Design review of a minibinder against a nucleotidyltransferase domain protein

The target is a nucleotidyltransferase domain protein from the Terrabacteria group.

Target sequence, possibly one domain of the full protein: MGYRMPDLAKRAMELNSELNRIVGILKARDVDKVILFGSLVDGRVGSTSDIDLIIVDNTDKRFLDRLGDIYSAVQPRVATDLLVYTPDELERLVEESSFVREAVLRGRVVYEKDS

Starting binder, 69 residues: PSEEYKEVYQKYLNAKFFNRSIILEMKIELEIMKDEEQKKEYEELKKANEEKKELIKELEEELEELKNQ

Predicted structure:
């Protein structure tokens, strides 16, 4: 019995459908910006790919409270990594963290509100 | 599956994915940690991580119980 290849086209459709659903919820919650990073950015999806988002939100809440609010609203159906930063925090992290800097530089802005 | 099972399963997924995000932030905080305030933030994340692990275990047990109904 040989190894069976995953249905990568179906996985990519599932991830993109879920991304669209999540972005719609985030837009309704009036976040400032959503940046997609990781493997989904260029459409090269493997069987273990997930949705990775940096969400920019101008809030006074603490990180864990922001994350709790977002997970309660989104209720993701696939593996997700969500990082919720204020604009000032993101500006600082781009300077201080190679991980965050690369995620922003190689990522794709999938939503940004006007003004 | 029952409506109760579906509801508990989504709570389980939320806990798992929330915990993944906590772990990712912990890695970022370790990369940039410079002072006592940042150490305090890291310890808060660590505590939240342990709480989510325990919640995940509880939800796994609940799912197994509901599966046997």
């Amino acid at each position: 019995m040989g190894y069976r290849m995953p249905d990568l086209a179906k996985r990519a459709m599932e991830l993109n459908s879920e991304l669209n659903r999540i972005v719609g919820i985030l837009k309704a919650r009036d976040v400032d910006k959503v940046i997609l990073f990781g493997s989904l950015v260029d459409g090269r999806v493997g069987s273990t790919s997930d949705i990775d988002l940096i969400i920019v939100d101008n809030t006074d809440k603490r990180f864990l409270d922001r994350l709790g609010d977002i997970y309660s609203a989104v209720q993701p159906r696939v593996a997700t990594d969500l990082l919720v930063y204020t604009p000032d925090e993101l500006e600082r992290l781009v300077e201080e963290s190679s991980f965050v800097r690369e995620a922003v530089l190689r990522g794709r802005v999938v939503y940004e509100k006007d003004s | 599956p029952s409506e109760e099972y579906k509801e508990v399963y989504q709570k389980y997924l939320n806990a798992k994915f929330f915990n993944r995000s906590i772990i990712l932030e912990m890695k970022i905080e370790l990369e940039i940690m410079k002072d006592e305030e940042q150490k305090k933030e890291y310890e808060e994340l660590k505590k939240a991580n342990e709480e989510k692990k325990e919640l995940i275990k509880e939800l796994e047990e609940e799912l197994e119980e509901l599966k046997n109904q």

The site centers on a target strand that includes Asp81, Leu82, Leu83 and Tyr85. Around it lie a helix carrying Phe63, Leu64, Leu67 and Tyr71, a loop from Gln75 to Ala79, and a partly polar stretch from Glu96 to Val100. The binder lays its first helix across this surface, while its second helix meets the target near Leu64. All structures and outcomes here are computed rather than measured, so every effect on binding is a prediction.

The first variant, E31K, ranks level with the starting design. Binder Glu31, late in the first helix, hydrogen bonds to target Ser97 and Ser98, including the Ser98 backbone. Lysine holds no lasting contact there. Elsewhere, binder Asn14 gains contact with target Gln75, and binder Glu44 leaves target Leu64. The contacts do not make clear why losing the hydrogen bonds costs nothing. The starting sequence remains the working design.

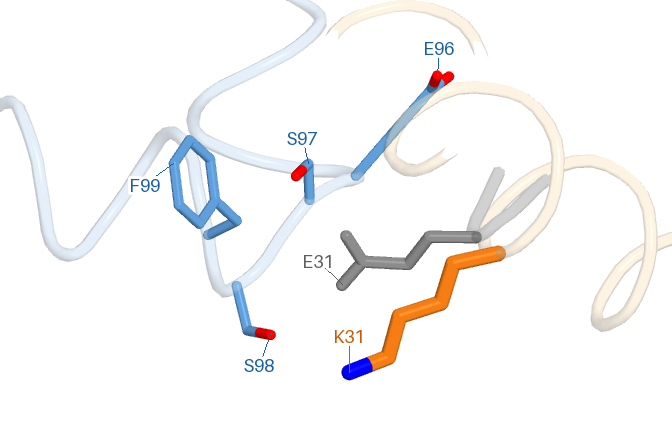
E31K beside target Ser97 and Ser98, with the old side chain in gray, the new one in orange and target residues in blue. Dashes in these pictures mark polar contacts in a single prediction; the text counts only contacts that most of the models share.

F18W also leaves the ranking unchanged and is set aside. Binder Phe18, midway along the first helix, rests against target Leu67, Gly68 and Tyr71. Tryptophan trades Gly68 for Leu64, so the larger ring seems to redistribute the hydrophobic packing without improving it.

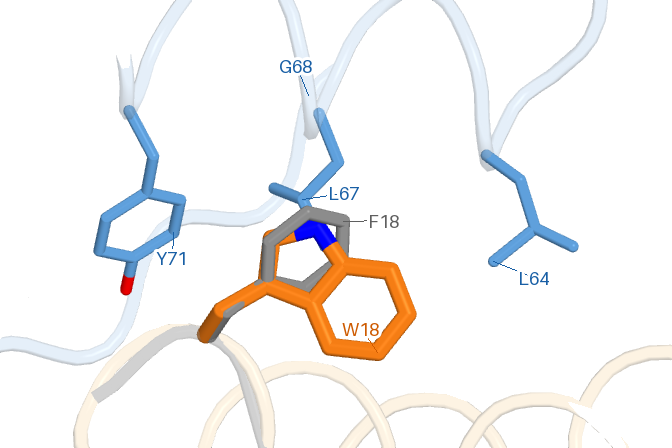
F18W with target Leu64, Leu67, Gly68 and Tyr71.

With E25A, computed binding goes up. Binder Glu25, on the first helix, lies against target Phe63 and hydrogen bonds to Tyr85. Alanine keeps only the Phe63 contact, while binder Ser21 shifts its packing from target Leu67 to Tyr71. Burying a charge on this hydrophobic surface probably costs more than the hydrogen bond returns. Ala25 enters the working design.

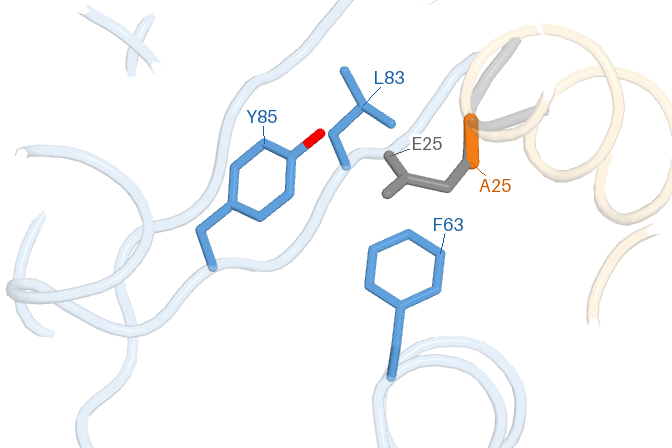
E25A with target Phe63, Leu83 and Tyr85.

E31D ranks lower, and the binder keeps Glu31. Aspartate has the same charge but is one methylene shorter, and it loses the hold on target Ser97 and Ser98. Its carboxylate plausibly falls short of the serines while still sitting near the acidic target Glu96.

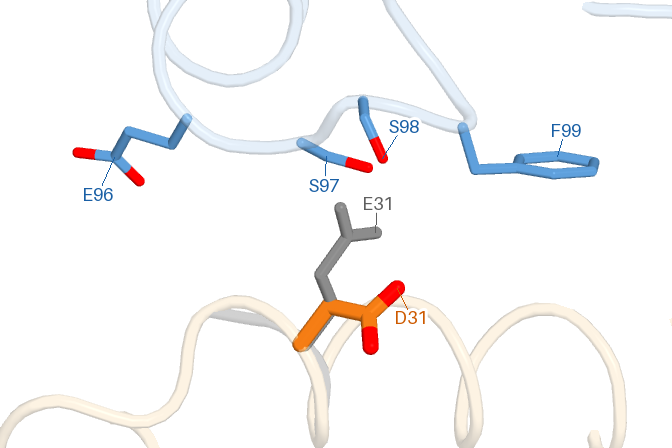
E31D with target Glu96, Ser97, Ser98 and Phe99.

Q10M makes no appreciable difference and is not adopted. Binder Gln10, early in the first helix, hydrogen bonds to the backbone of target Gln75 and Pro76, whereas methionine only grazes Gln75. These bonds at the rim appear to contribute little, perhaps because water can replace them.

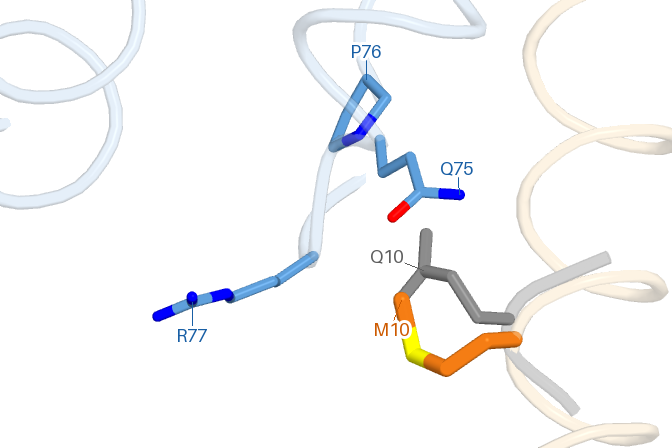
Q10M with target Gln75, Pro76 and Arg77.

Computed binding holds steady with L24Q. On the binder's first helix, glutamine covers target Leu83 and Phe99 as leucine does, which suggests that its methylene groups supply enough nonpolar surface. The working design retains Leu24.

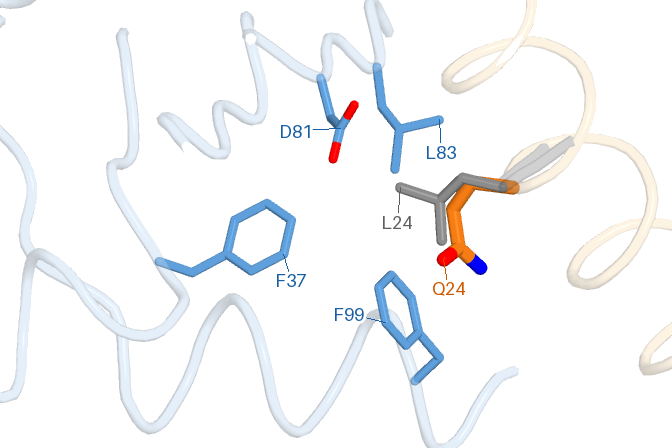
L24Q with target Phe37, Asp81, Leu83 and Phe99.

F18S ranks about even with the working design, so Phe18 stays. Serine still touches target Tyr71 but gives up Leu67 and Gly68. Binder Ser21 and Ile22 both come into contact with target Leu67, which may compensate for the missing ring, although binder Ile28 loses target Leu83.

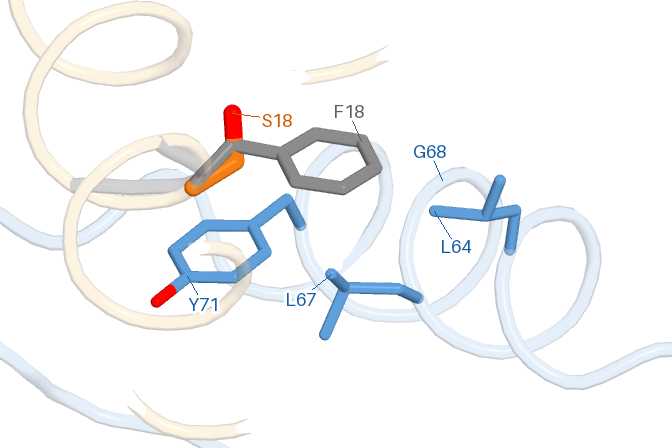
F18S with target Leu67, Gly68 and Tyr71.

F17W neither raises nor lowers the ranking. Binder Phe17, on the first helix, sits among target Tyr71, Pro76, Val78 and Ala79, and its backbone hydrogen bonds to Tyr71. Tryptophan preserves all of this and also reaches target Arg77. Phenylalanine seems to cover the useful surface already, and it is retained.

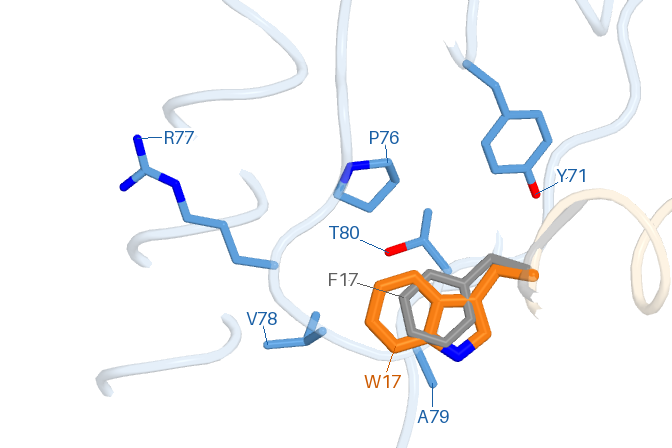
F17W with target Tyr71 and Pro76 through Thr80.

L45N ranks worse and is dropped. Binder Leu45 extends from the second helix onto target Phe63 and Leu64. Asparagine keeps neither contact, and binder Glu44 and Ala48 also come away from target Leu64. The leucine probably holds this part of the second helix against the hydrophobic patch, a role that a small polar amide fills poorly.

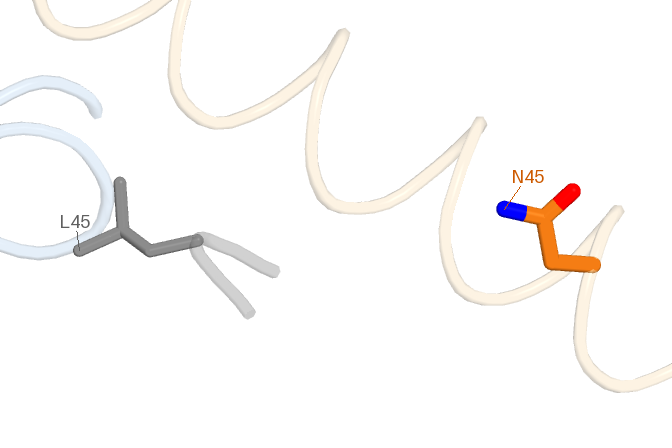
L45N with the old binder laid onto the new pose, where no target residue is close enough to be drawn.

R20F ranks higher. Binder Arg20, on the first helix, forms a salt bridge with target Asp81. Phenylalanine gives that up and leans on target Ala79, while binder Leu24 gains contact with Asp81. A likely reading is that nonpolar packing is worth more here than an ion pair whose partners must shed water to meet. Phe20 joins Ala25 in the working design.

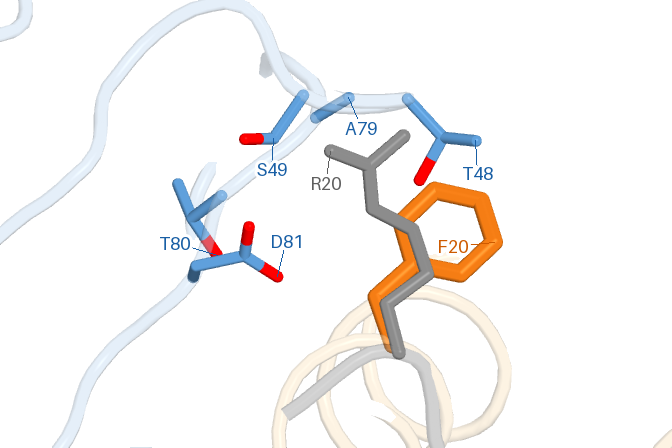
R20F with target Ala79, Thr80 and Asp81.

Computed binding goes down with E31L, and the mutation is discarded. A leucine side chain cannot hydrogen bond to target Ser97 and Ser98, and it finds no stable packing instead. Lysine lost the same bonds without penalty, so their loss is not the whole explanation. Its positive charge may have earned some long-range attraction to target Glu96 that leucine and aspartate lack.

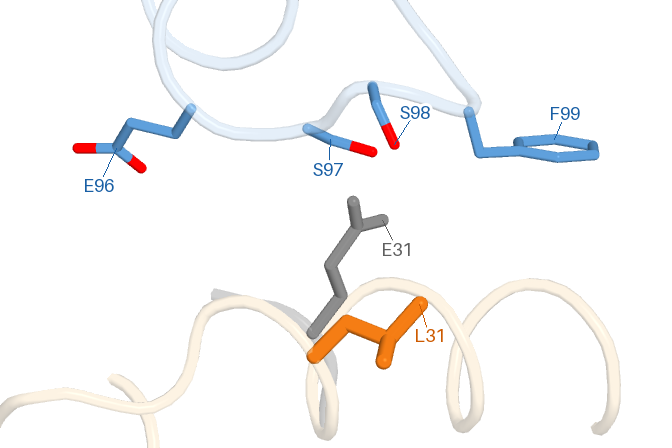
E31L with target Glu96, Ser97, Ser98 and Phe99.

F18D ranks far worse and is rejected. Where binder Phe18 lay against target Leu67, Gly68 and Tyr71, there are no new contacts to compare, because the variant cannot be placed reliably on the target. Since both tryptophan and serine are tolerated, the likely problem is negative charge on a hydrophobic surface rather than size.

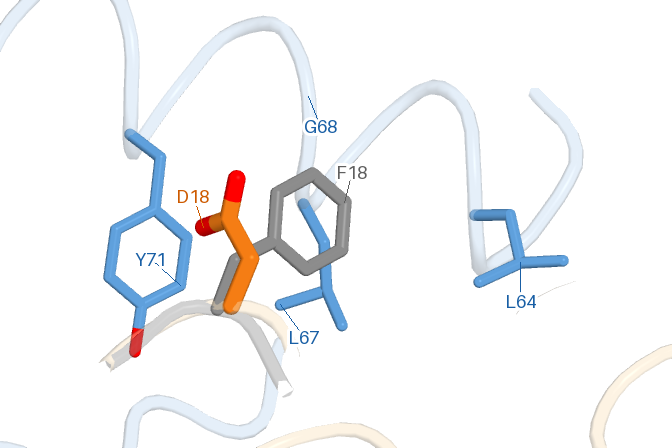
F18D laid onto the earlier design's pose, with target Leu64, Leu67, Gly68 and Tyr71.

A25R lowers the ranking, so the binder keeps Ala25. Arginine maintains contact with target Phe63 and adds Tyr85, but binder Phe20 slips off target Ala79. Alanine has now outranked long side chains of either charge, which suggests that this spot disfavors charge, bulk or both.

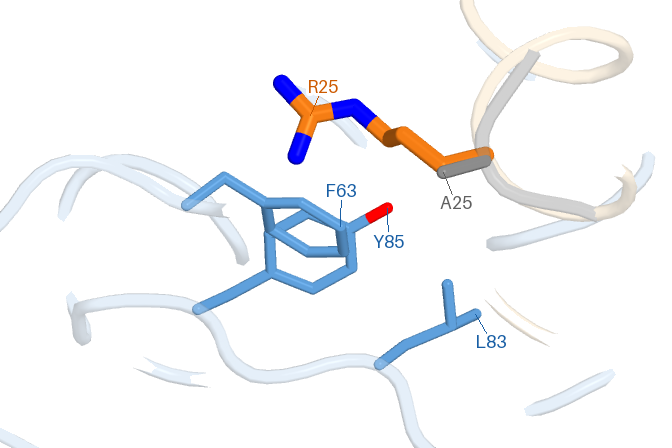
A25R with target Phe63, Leu83 and Tyr85.

Q38D ranks better and is carried forward with Phe20 and Ala25. Binder Gln38, early in the second helix, only brushes target Glu96, and aspartate has no persistent contact with the target. The contacts therefore do not explain the gain. Aspartate often stabilizes the start of a helix, so an effect within the binder is possible.

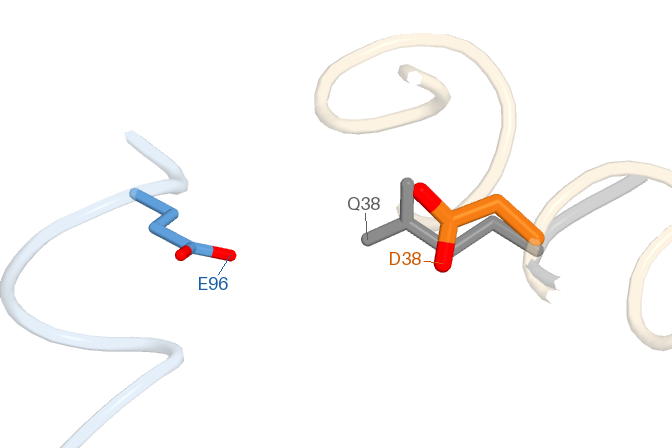
Q38D with target Glu96.

The ranking stays put with I32V, which is not taken up. Binder Ile32, at the end of the first helix, touches target Glu96 and Ser97. Valine keeps both and adds Leu93, so either branched side chain appears adequate at this edge.

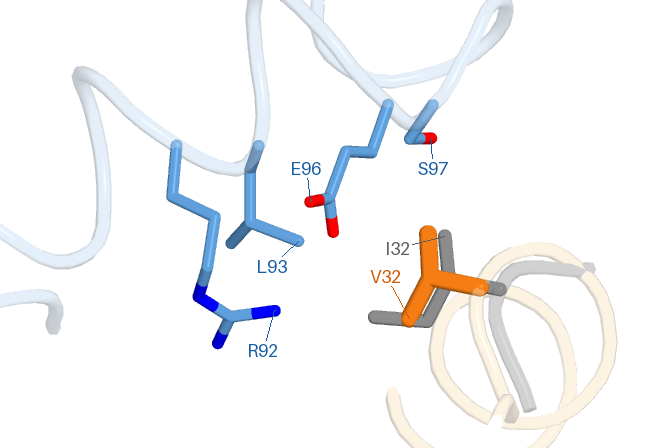
I32V with target Leu93, Glu96 and Ser97.

F20W leaves computed binding essentially unchanged. Tryptophan rests on target Ala79 as phenylalanine does, and its larger ring finds no further partner. This fits the idea that an aromatic face is sufficient here, and the binder keeps Phe20.

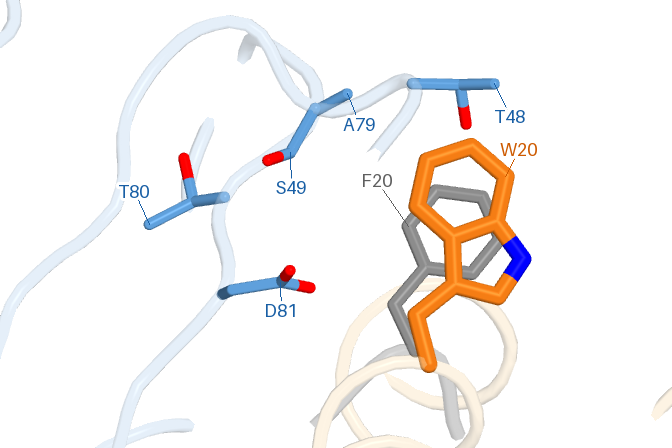
F20W with target Ala79, Thr80 and Asp81.

S21W ranks far lower and is not kept. Binder Ser21, on the first helix at the center of the interface, touches and hydrogen bonds to target Tyr71, and also bonds to the backbone of Leu82. With tryptophan, no dependable model of the complex emerges. The ring probably cannot fit where the helix approaches the strand so closely, though this variant does not separate crowding from the loss of the hydroxyl.

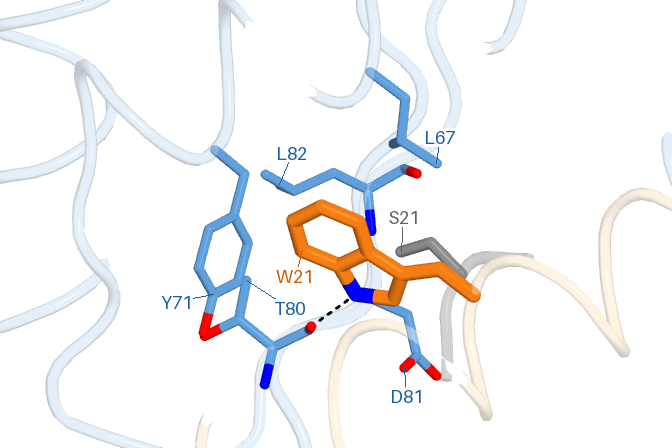
S21W with target Leu67, Tyr71 and Leu82.

The best design overall combines R20F, E25A and Q38D. It ranks far better than the start, and its interface is predicted with confidence.

Final sequence: PSEEYKEVYQKYLNAKFFNFSIILAMKIELEIMKDEEDKKEYEELKKANEEKKELIKELEEELEELKNQ

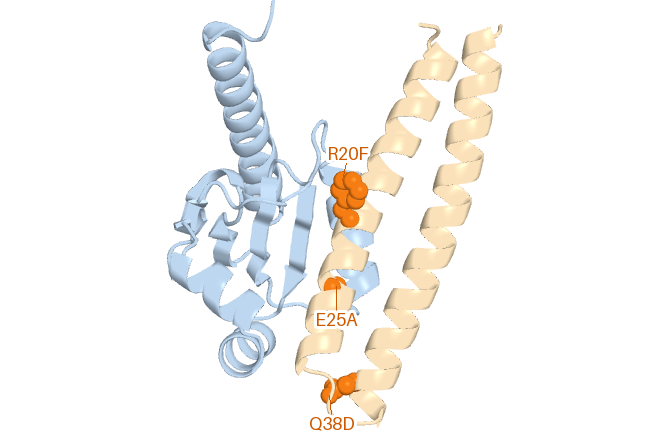
The whole final complex, with the target in pale blue, the binder in pale orange and the side chains changed by R20F, E25A and Q38D as orange spheres.

For this target, the predictions favor a largely nonpolar binder face with a few precisely placed polar groups. At its center, binder Phe17 fills the space between target Tyr71 and the adjoining loop, and a small Ser21 bonds to Tyr71 and the Leu82 backbone. Binder position 20 does well with an aromatic ring over target Ala79, position 25 with alanine against Phe63, and position 45 with leucine on Phe63 and Leu64. Binder Ile22 and Ile28 extend this face, and Lys34 and Glu44 form salt bridges with target Glu96 and Arg62, but their importance is untested.

Toward the edge, the predictions favor glutamate at binder position 31 for reaching target Ser97 and Ser98, with lysine ranking similarly, and aspartate at position 38. Binder positions 10, 24 and 32 accept the substitutions tried, and position 18 accepts both large and small neutral side chains. The changes predicted to weaken binding, and so best avoided, are aspartate at 18, a bulky ring at 21, a long charged side chain at 25, aspartate or leucine at 31, and a small polar residue at 45.